The starting design was a helical minibinder of 63 residues, modelled against ribonuclease M5 from Bacillaceae.

Target sequence: MTRKSIKEIIVVEGKNDTLKLRRYFDCDTIETNGSAVSFAVIERVRLANARRGVIVFTDPDFPGGKIRQTIDDEVSGVKHAFLPKEAAKDEQKGKIGIEHAALADLQHALEHAKVSYSEEEAKTFVTSDDLLQAGLTAGEGARRKRERLGIILGIGYANAKQLEKRLRQFQISRQEWADAVNKLEKELRDDNE

Starting design: MAKEILDQYDNGIISEDEALAKLIKLLGDKVSLETYAEALFEVAYSGVTPEDAEKKLEEAEKQ

Predicted starting complex, target first:
């Protein structure tokens, strides 16, 4: 077996994403073909999630975000994979997409895919005070810290308010939090020195 | 300026509704509601900087 197999069905935006992923992985996809996700696509995703599990893996842009939100709202218990904007960027053409990403970045995103929990299921392990003390919500460099933390945890970028919600959504434990903050602080010390 | 409003939104100082209201007051109805919503979404979730989102809004205003 020369390509890694992925059990879950991967929800992507279009055919180019499918072709890119199948170049590197033995996988199956569902293509939404637009940010207005149809009822038929939602029902395919629901069935796929019940049988094999689903990973939502869309571009790190507004259309991709709308697809992600729509599916998360309609189908409980899907996984989400997040590709950093820098990894999805075709600098020469100014385009953003999974189709532009290197194997290593695609693999990292898929390996860190996390189950989304509903408001009813989710518990709060990381508080707003924790975010403040880590410098993630205020102060110089807070945005850069949030950007790096999102990559470390595999939960994507979020502004200060939405970060708290995402940590709860993906049920980031105290141990995962502690490990991520320690890694973040080491990375920032090394970069500043 | 639009960047200052977007910075406040990015840092969680103001809500999405507050940011939208302030942006509409600043740039008016030449920018569509969808374009405002897109800019705010990209700052909140896509890692687009307030600077780049400002450029996008200002370009839309001049259309």
């Amino acid at each position: 077996m020369t390509r890694k197999s992925i059990k879950e069905i991967i929800v992507v935006e279009g055919k180019n994403d499918t072709l890119k992923l199948r170049r590197y992985f033995d996988c199956d996809t569902i293509e939404t073909n637009g940010s207005a996700v149809s009822f038929a696509v939602i029902e395919r995703v629901r069935l796929a999630n019940a049988r094999r599990g689903v990973i939502v893996f869309t571009d790190p842009d507004f259309p991709g975000g709308k697809i992600r939100q729509t599916i998360d709202d309609e189908v409980s218990g899907v996984k989400h994979a997040f590709l950093p904007k820098e990894a999805a960027k075709d600098e020469q053409k100014g385009k953003i997409g999974i189709e532009h990403a290197a194997l290593a970045d695609l693999q990292h995103a898929l390996e860190h895919a996390k189950v989304s929990y509903s408001e009813e299921e989710a518990k709060t392990f990381v508080t707003s005070d924790d975010l403040l003390q880590a410098g993630l919500t205020a102060g110089e460099g807070a945005r850069r810290k949030r950007e790096r933390l999102g990559i470390i945890l595999g939960i994507g970028y979020a502004n200060a308010k939405q970060l708290e919600k995402r940590l709860r959504q993906f049920q980031i434990s105290r141990q995962e939090w502690a490990d991520a903050v320690n890694k973040l602080e080491k990375e920032l010390r090394d970069d500043n020195e | 300026m639009a960047k200052e409003i977007l910075d406040q939104y990015d840092n969680g100082i103001i809500s999405e509704d507050e940011a939208l209201a302030k942006l509409i007051k600043l740039l008016g109805d030449k920018v569509s509601l969808e374009t405002y919503a897109e800019a705010l979404f990209e700052v909140a979730y896509s890692g687009v900087t307030p600077e780049d989102a400002e450029k996008k809004l200002e370009e839309a205003e001049k259309q």

The binder met the target through its first helix, its third helix and the loop that followed. On helix 1, D10 formed salt bridges with the target's R143 and R146 and hydrogen bonds with R146, Y157 and A160, while the backbone of Y9 bonded to the target's N159. On helix 3, E38 and F41 rested against the target's F62, A44 made a backbone hydrogen bond with N159, and Y45 lay along Q162 and R166. The loop residues G47 and T49 met the target's R143.

All structures and binding outcomes here are model predictions, and experiments might show otherwise. Each candidate was made from the current lead, initially the starting design, and compared with it.

The interaction made by the D10F+F41L candidate was predicted to lose much strength against the current lead. The model could not place it reliably on the target. Phenylalanine cannot pair with the target's R143 and R146 as aspartate had, and leucine offers less surface than F41 had laid against the target's F62 and G65. Either substitution could have been responsible, and neither was kept.

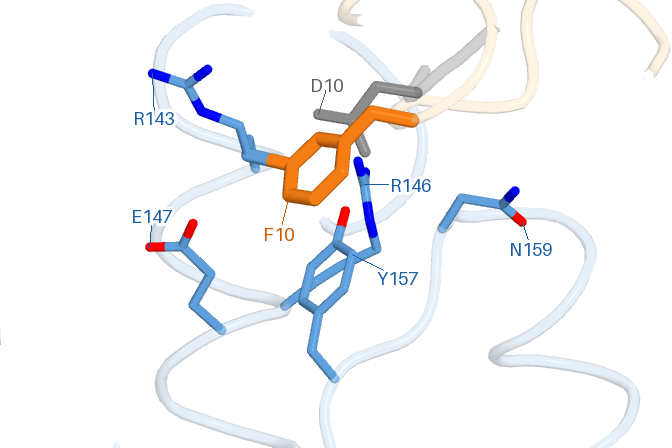
Close-up of D10F, with the old side chain gray, the new one orange and target residues, including R143, R146 and Y157, blue. These views use one predicted model apiece and draw its polar contacts as dashes; a bond that most other predictions lack is treated as absent in the text.

Where D10K+G12L was made, the computed affinity fell sharply. No dependable binding arrangement emerged. Lysine would bring a positive charge toward the target's R143 and R146, while leucine replaced a flexible loop glycine that had grazed the target's A160 and K161. Repulsion and a strained loop were both plausible causes, and the pair was discarded.

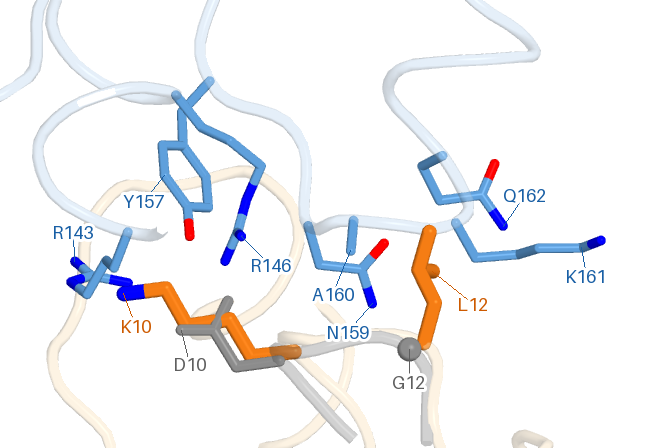
Close-up of D10K+G12L laid onto the earlier design's pose, near target residues R143, R146, A160 and K161.

Under E38G, predicted binding was essentially unaffected. The glutamate on helix 3 had leaned against the target's F62, which glycine hardly reached. That contact apparently contributed little, and the lead kept E38.

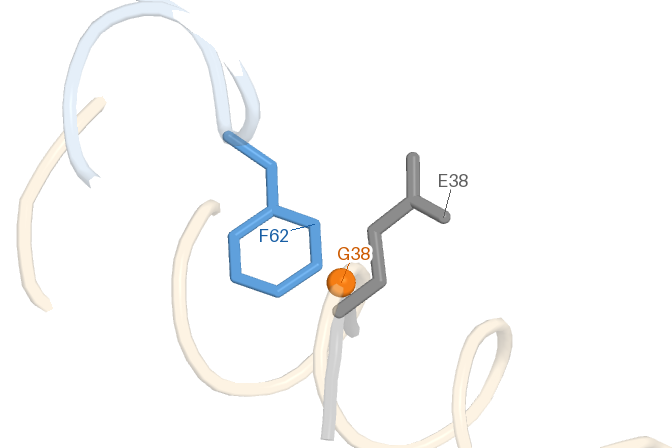
Close-up of E38G beside the target's F62.

With E61A, the binder was expected to bind about as before. This position on helix 4 made no lasting contact with the target as either glutamate or alanine, so the interface had little to gain or lose. The lead was unchanged.

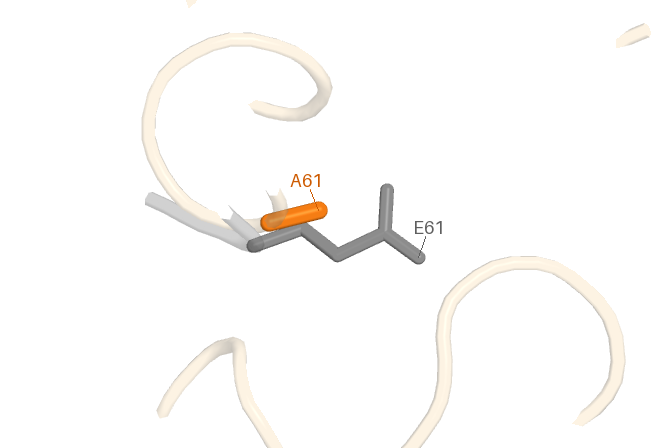
Close-up of E61A, with no target residue near enough to be drawn.

In terms of predicted binding, Y45L was an improvement over the current lead. The tyrosine on helix 3 had hydrogen-bonded to the target's Q162 and lain against Q162 and R166. Leucine gave up the hydrogen bond and settled against A158 and Q162. A more compact side chain seemed to fit this spot better than the ring, and Y45L became the current lead.

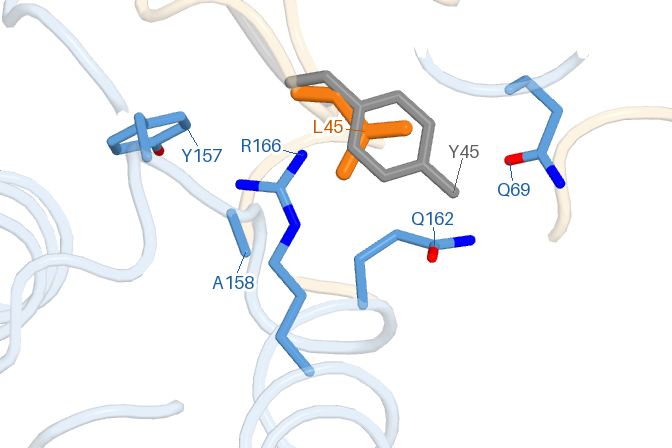
Close-up of Y45L among target residues including A158, Q162 and R166.

Relative to the current lead, S46W made the modelled interaction far weaker. The serine on helix 3 had sat against the target's D61, and tryptophan touched both P60 and D61. The contacts alone did not explain the loss, though so large a ring may have crowded the target's loop. S46 was retained.

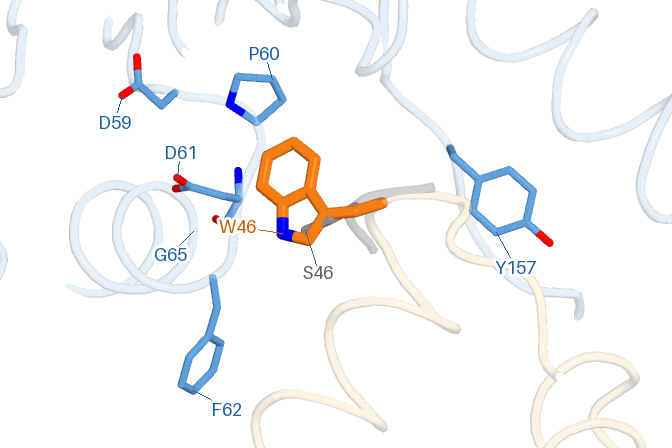
Close-up of S46W near target residues including P60, D61 and F62.

The V43D candidate was predicted to be much weaker than the current lead. The valine on helix 3 had only brushed the target's R143, Y157 and N159, yet with aspartate the complex could not be modelled with confidence. The valine may have supported the binder's own fold, a role that suits a charged side chain poorly. It stayed in place.

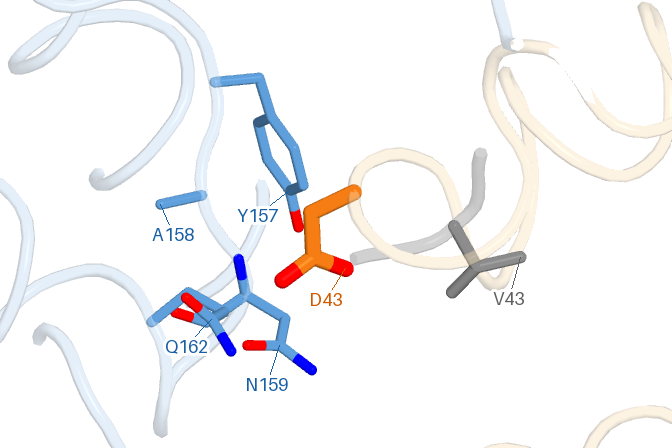
Close-up of V43D laid onto the earlier design's pose, near target residues including Y157 and N159.

With L45G, the expected affinity dropped steeply. Leucine had fitted against the target's A158 and Q162, whereas glycine merely skimmed Y157, A158 and R166. The neighboring binder residue A44 also lost its packing against the target's N159. Removing the side chain probably left a gap and loosened this part of the helix, and L45 was kept.

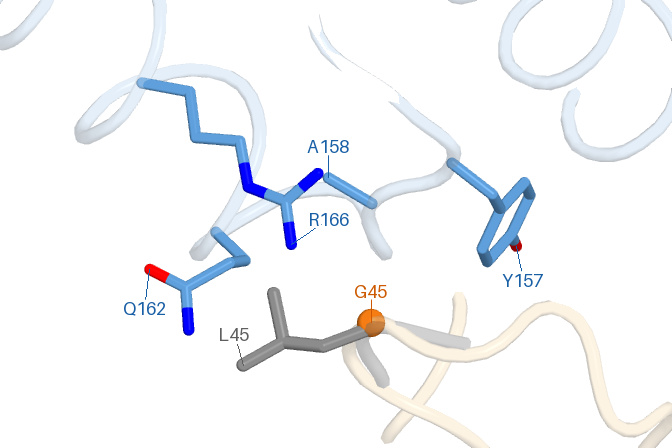
Close-up of L45G with the target's Y157, A158, Q162 and R166.

Under E38M+A44I, computed binding was far worse, and the binder's placement became uncertain. E38 had touched the target's F62, while A44 had sat close against N159, bonded backbone to backbone. Since position 38 had tolerated glycine, the likelier cause was a branched isoleucine crowding that close approach. A44I was not tested alone, however, and both substitutions were dropped.

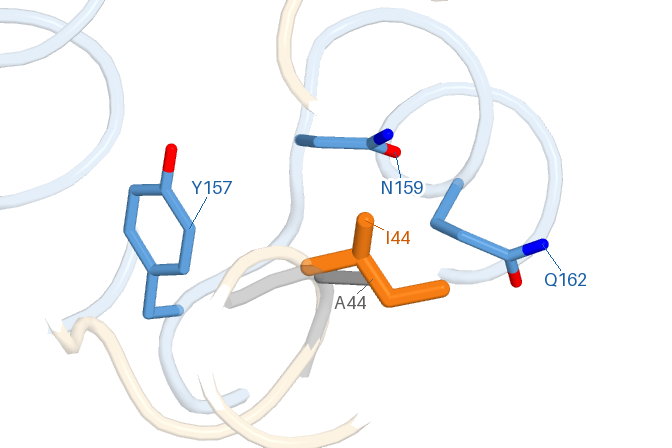
Close-up of A44I with the target's Y157, N159 and Q162.

Once F41K+L45F was introduced, the binder was predicted to hold the target much more loosely. The model found no convincing way to seat it. Lysine put a charge where F41 had covered the target's F62 and G65, and phenylalanine returned a bulky ring to the spot beside A158 and Q162. Their effects could not be separated, and the lead stood.

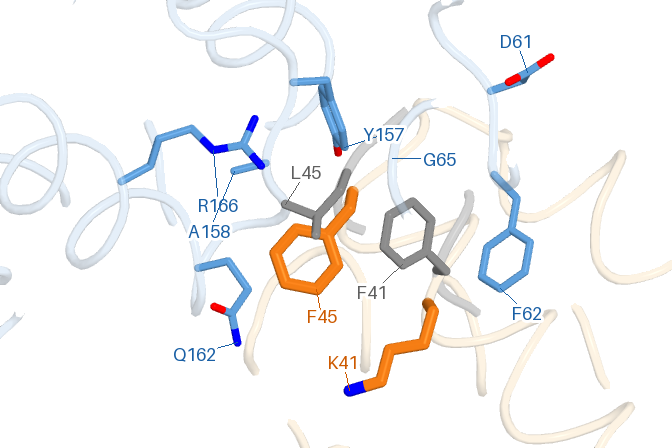
Close-up of F41K+L45F near target residues including F62, G65, A158 and Q162.

In terms of modelled binding, P50A was neither a gain nor a loss. The proline at the start of helix 4 had just reached the target's R143, and alanine made no persistent contact. So marginal a touch seemed dispensable, and the lead kept P50.

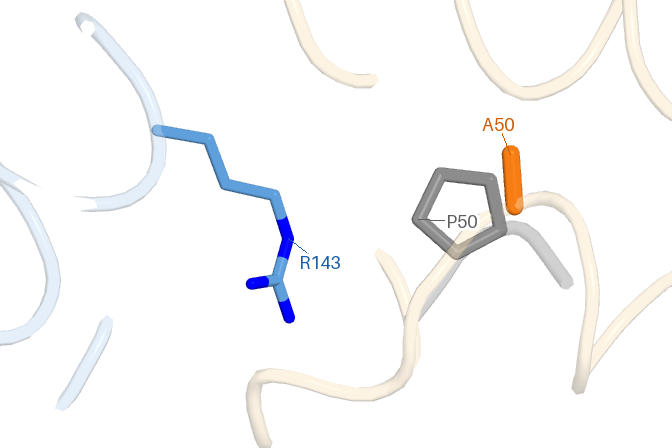
Close-up of P50A beside the target's R143.

Relative to the current lead, L45Q made the predicted interaction neither stronger nor weaker. Glutamine preserved the packing against the target's Q162 and traded the A158 contact for a hydrogen bond to R166. Together with tyrosine and glycine, this suggested that a medium-sized side chain mattered more here than a strictly hydrophobic one. L45 remained in the lead.

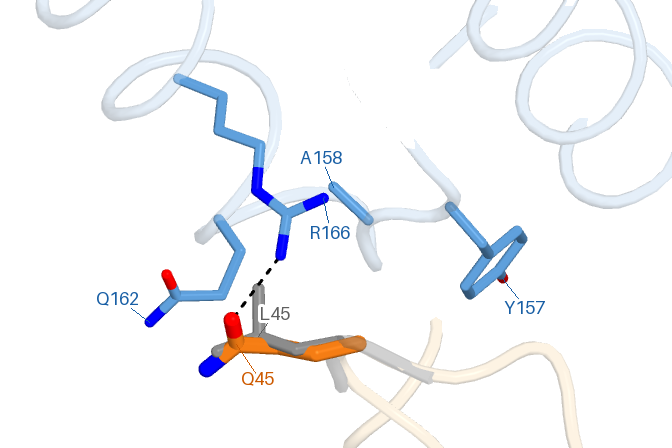
Close-up of L45Q with the target's Y157, A158, Q162 and R166.

The interaction made by the Y9F candidate gained predicted strength over the current lead. Both residues hydrogen-bonded to the target's N159 through the backbone of helix 1, so the contacts did not account for the gain. Removing the hydroxyl may have suited the ring's surroundings within the binder. Y9F joined Y45L in the lead.

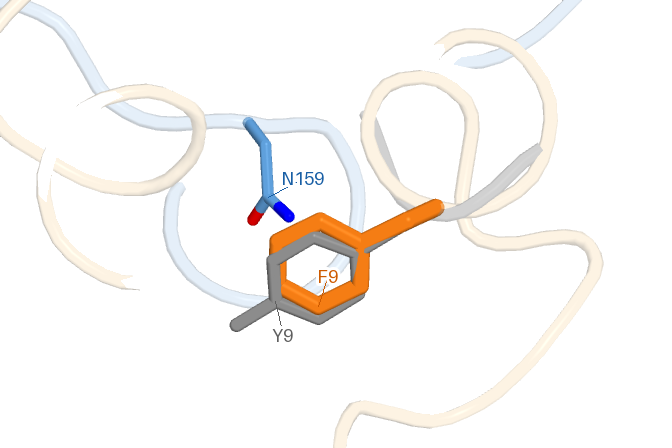
Close-up of Y9F beside the target's N159.

Where N11Q+E42I was made, the computed affinity fell a long way, and no trustworthy complex was obtained. N11 on helix 1 had lightly touched the target's T137, R146 and A160. E42 on helix 3 had lain against the target's F62 and hydrogen-bonded to its backbone, which an isoleucine side chain cannot do. That loss may have mattered, but so may the longer side chain next to D10. Neither substitution was carried forward.

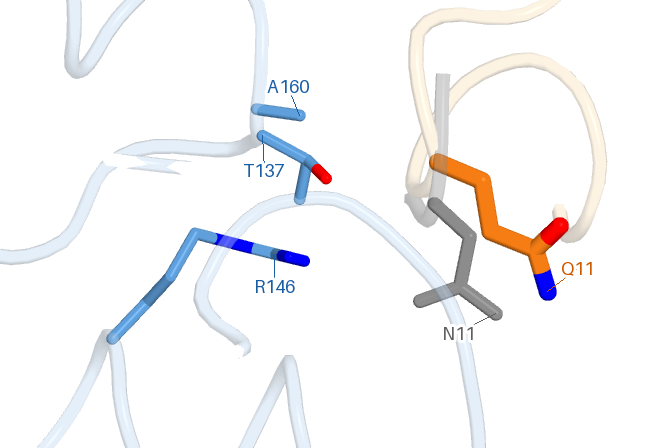
Close-up of N11Q with the target's T137, R146 and A160.

Under A37K+V48Q, predicted binding was better. Position 37 on helix 3 stayed clear of the target before and after. In the loop, Q48 did what V48 had done, resting against the target's K85 and bonding through its backbone to R143. The contacts therefore left the gain unexplained, and neither substitution could be credited alone. Both entered the current lead.

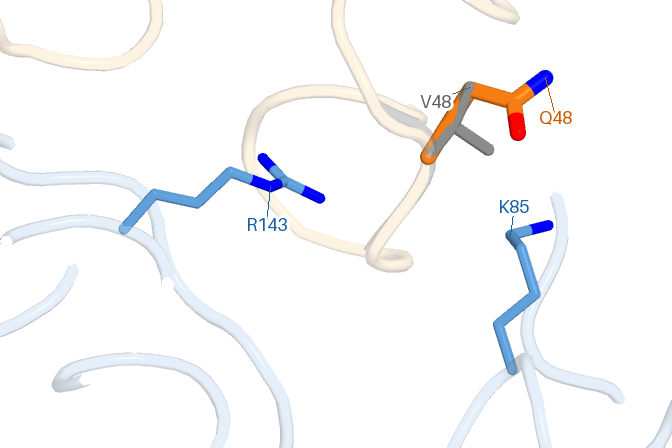
Close-up of V48Q with the target's K85 and R143.

With D10M, the binder was expected to bind far more loosely. It shifted to a different pose, in which methionine only grazed the target's A40 and R44. The salt bridges to R143 and R146 were gone, as were the hydrogen bonds to R146, Y157 and A160. This single substitution implied that the aspartate anchored the binder, in keeping with both earlier candidates that had replaced it. D10 was retained.

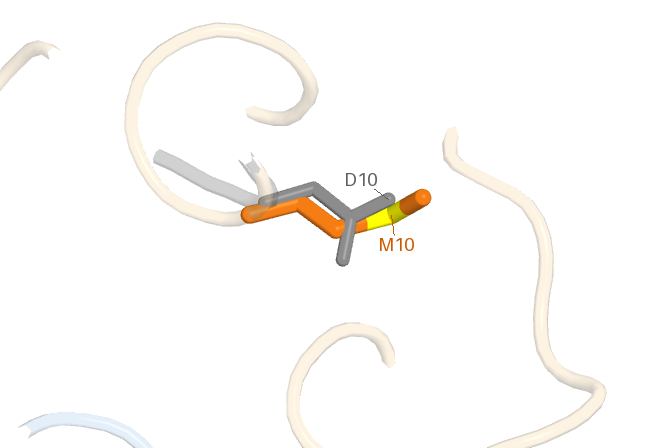
Close-up of D10M with the old binder laid onto the new pose, and no target residue near enough to be drawn.

The best design overall carried Y9F+A37K+Y45L+V48Q. It was predicted to bind far better than the starting design, and its interface was modelled with confidence.

Final design: MAKEILDQFDNGIISEDEALAKLIKLLGDKVSLETYKEALFEVALSGQTPEDAEKKLEEAEKQ

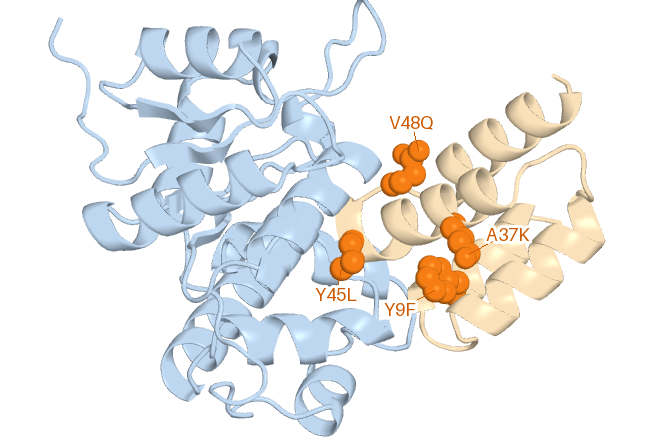
The whole final complex, with the target pale blue, the binder pale orange and the side chains that differ from the start as orange spheres.

For this target, the predictions favor an aspartate at binder position 10, facing the target's R143 and R146, and a medium-sized side chain, leucine or glutamine, at position 45 against Q162. They favor phenylalanine over tyrosine at position 9, valine over aspartate at 43 and serine over tryptophan at 46. Backbone hydrogen bonds complete the modelled interface, from binder positions 9 and 44 to the target's N159 and from 47 and 48 to R143. On evidence from paired substitutions only, the predictions also support K37 with Q48, and keeping aromatic F41 and hydrogen-bonding E42 at the target's F62 and a small A44 at N159. Binder positions 38, 50 and 61 each tolerated a smaller residue. The changes to avoid, by these predictions, are removing the negative charge at 10, introducing one at 43, stripping the side chain from 45 and putting a large ring at 46.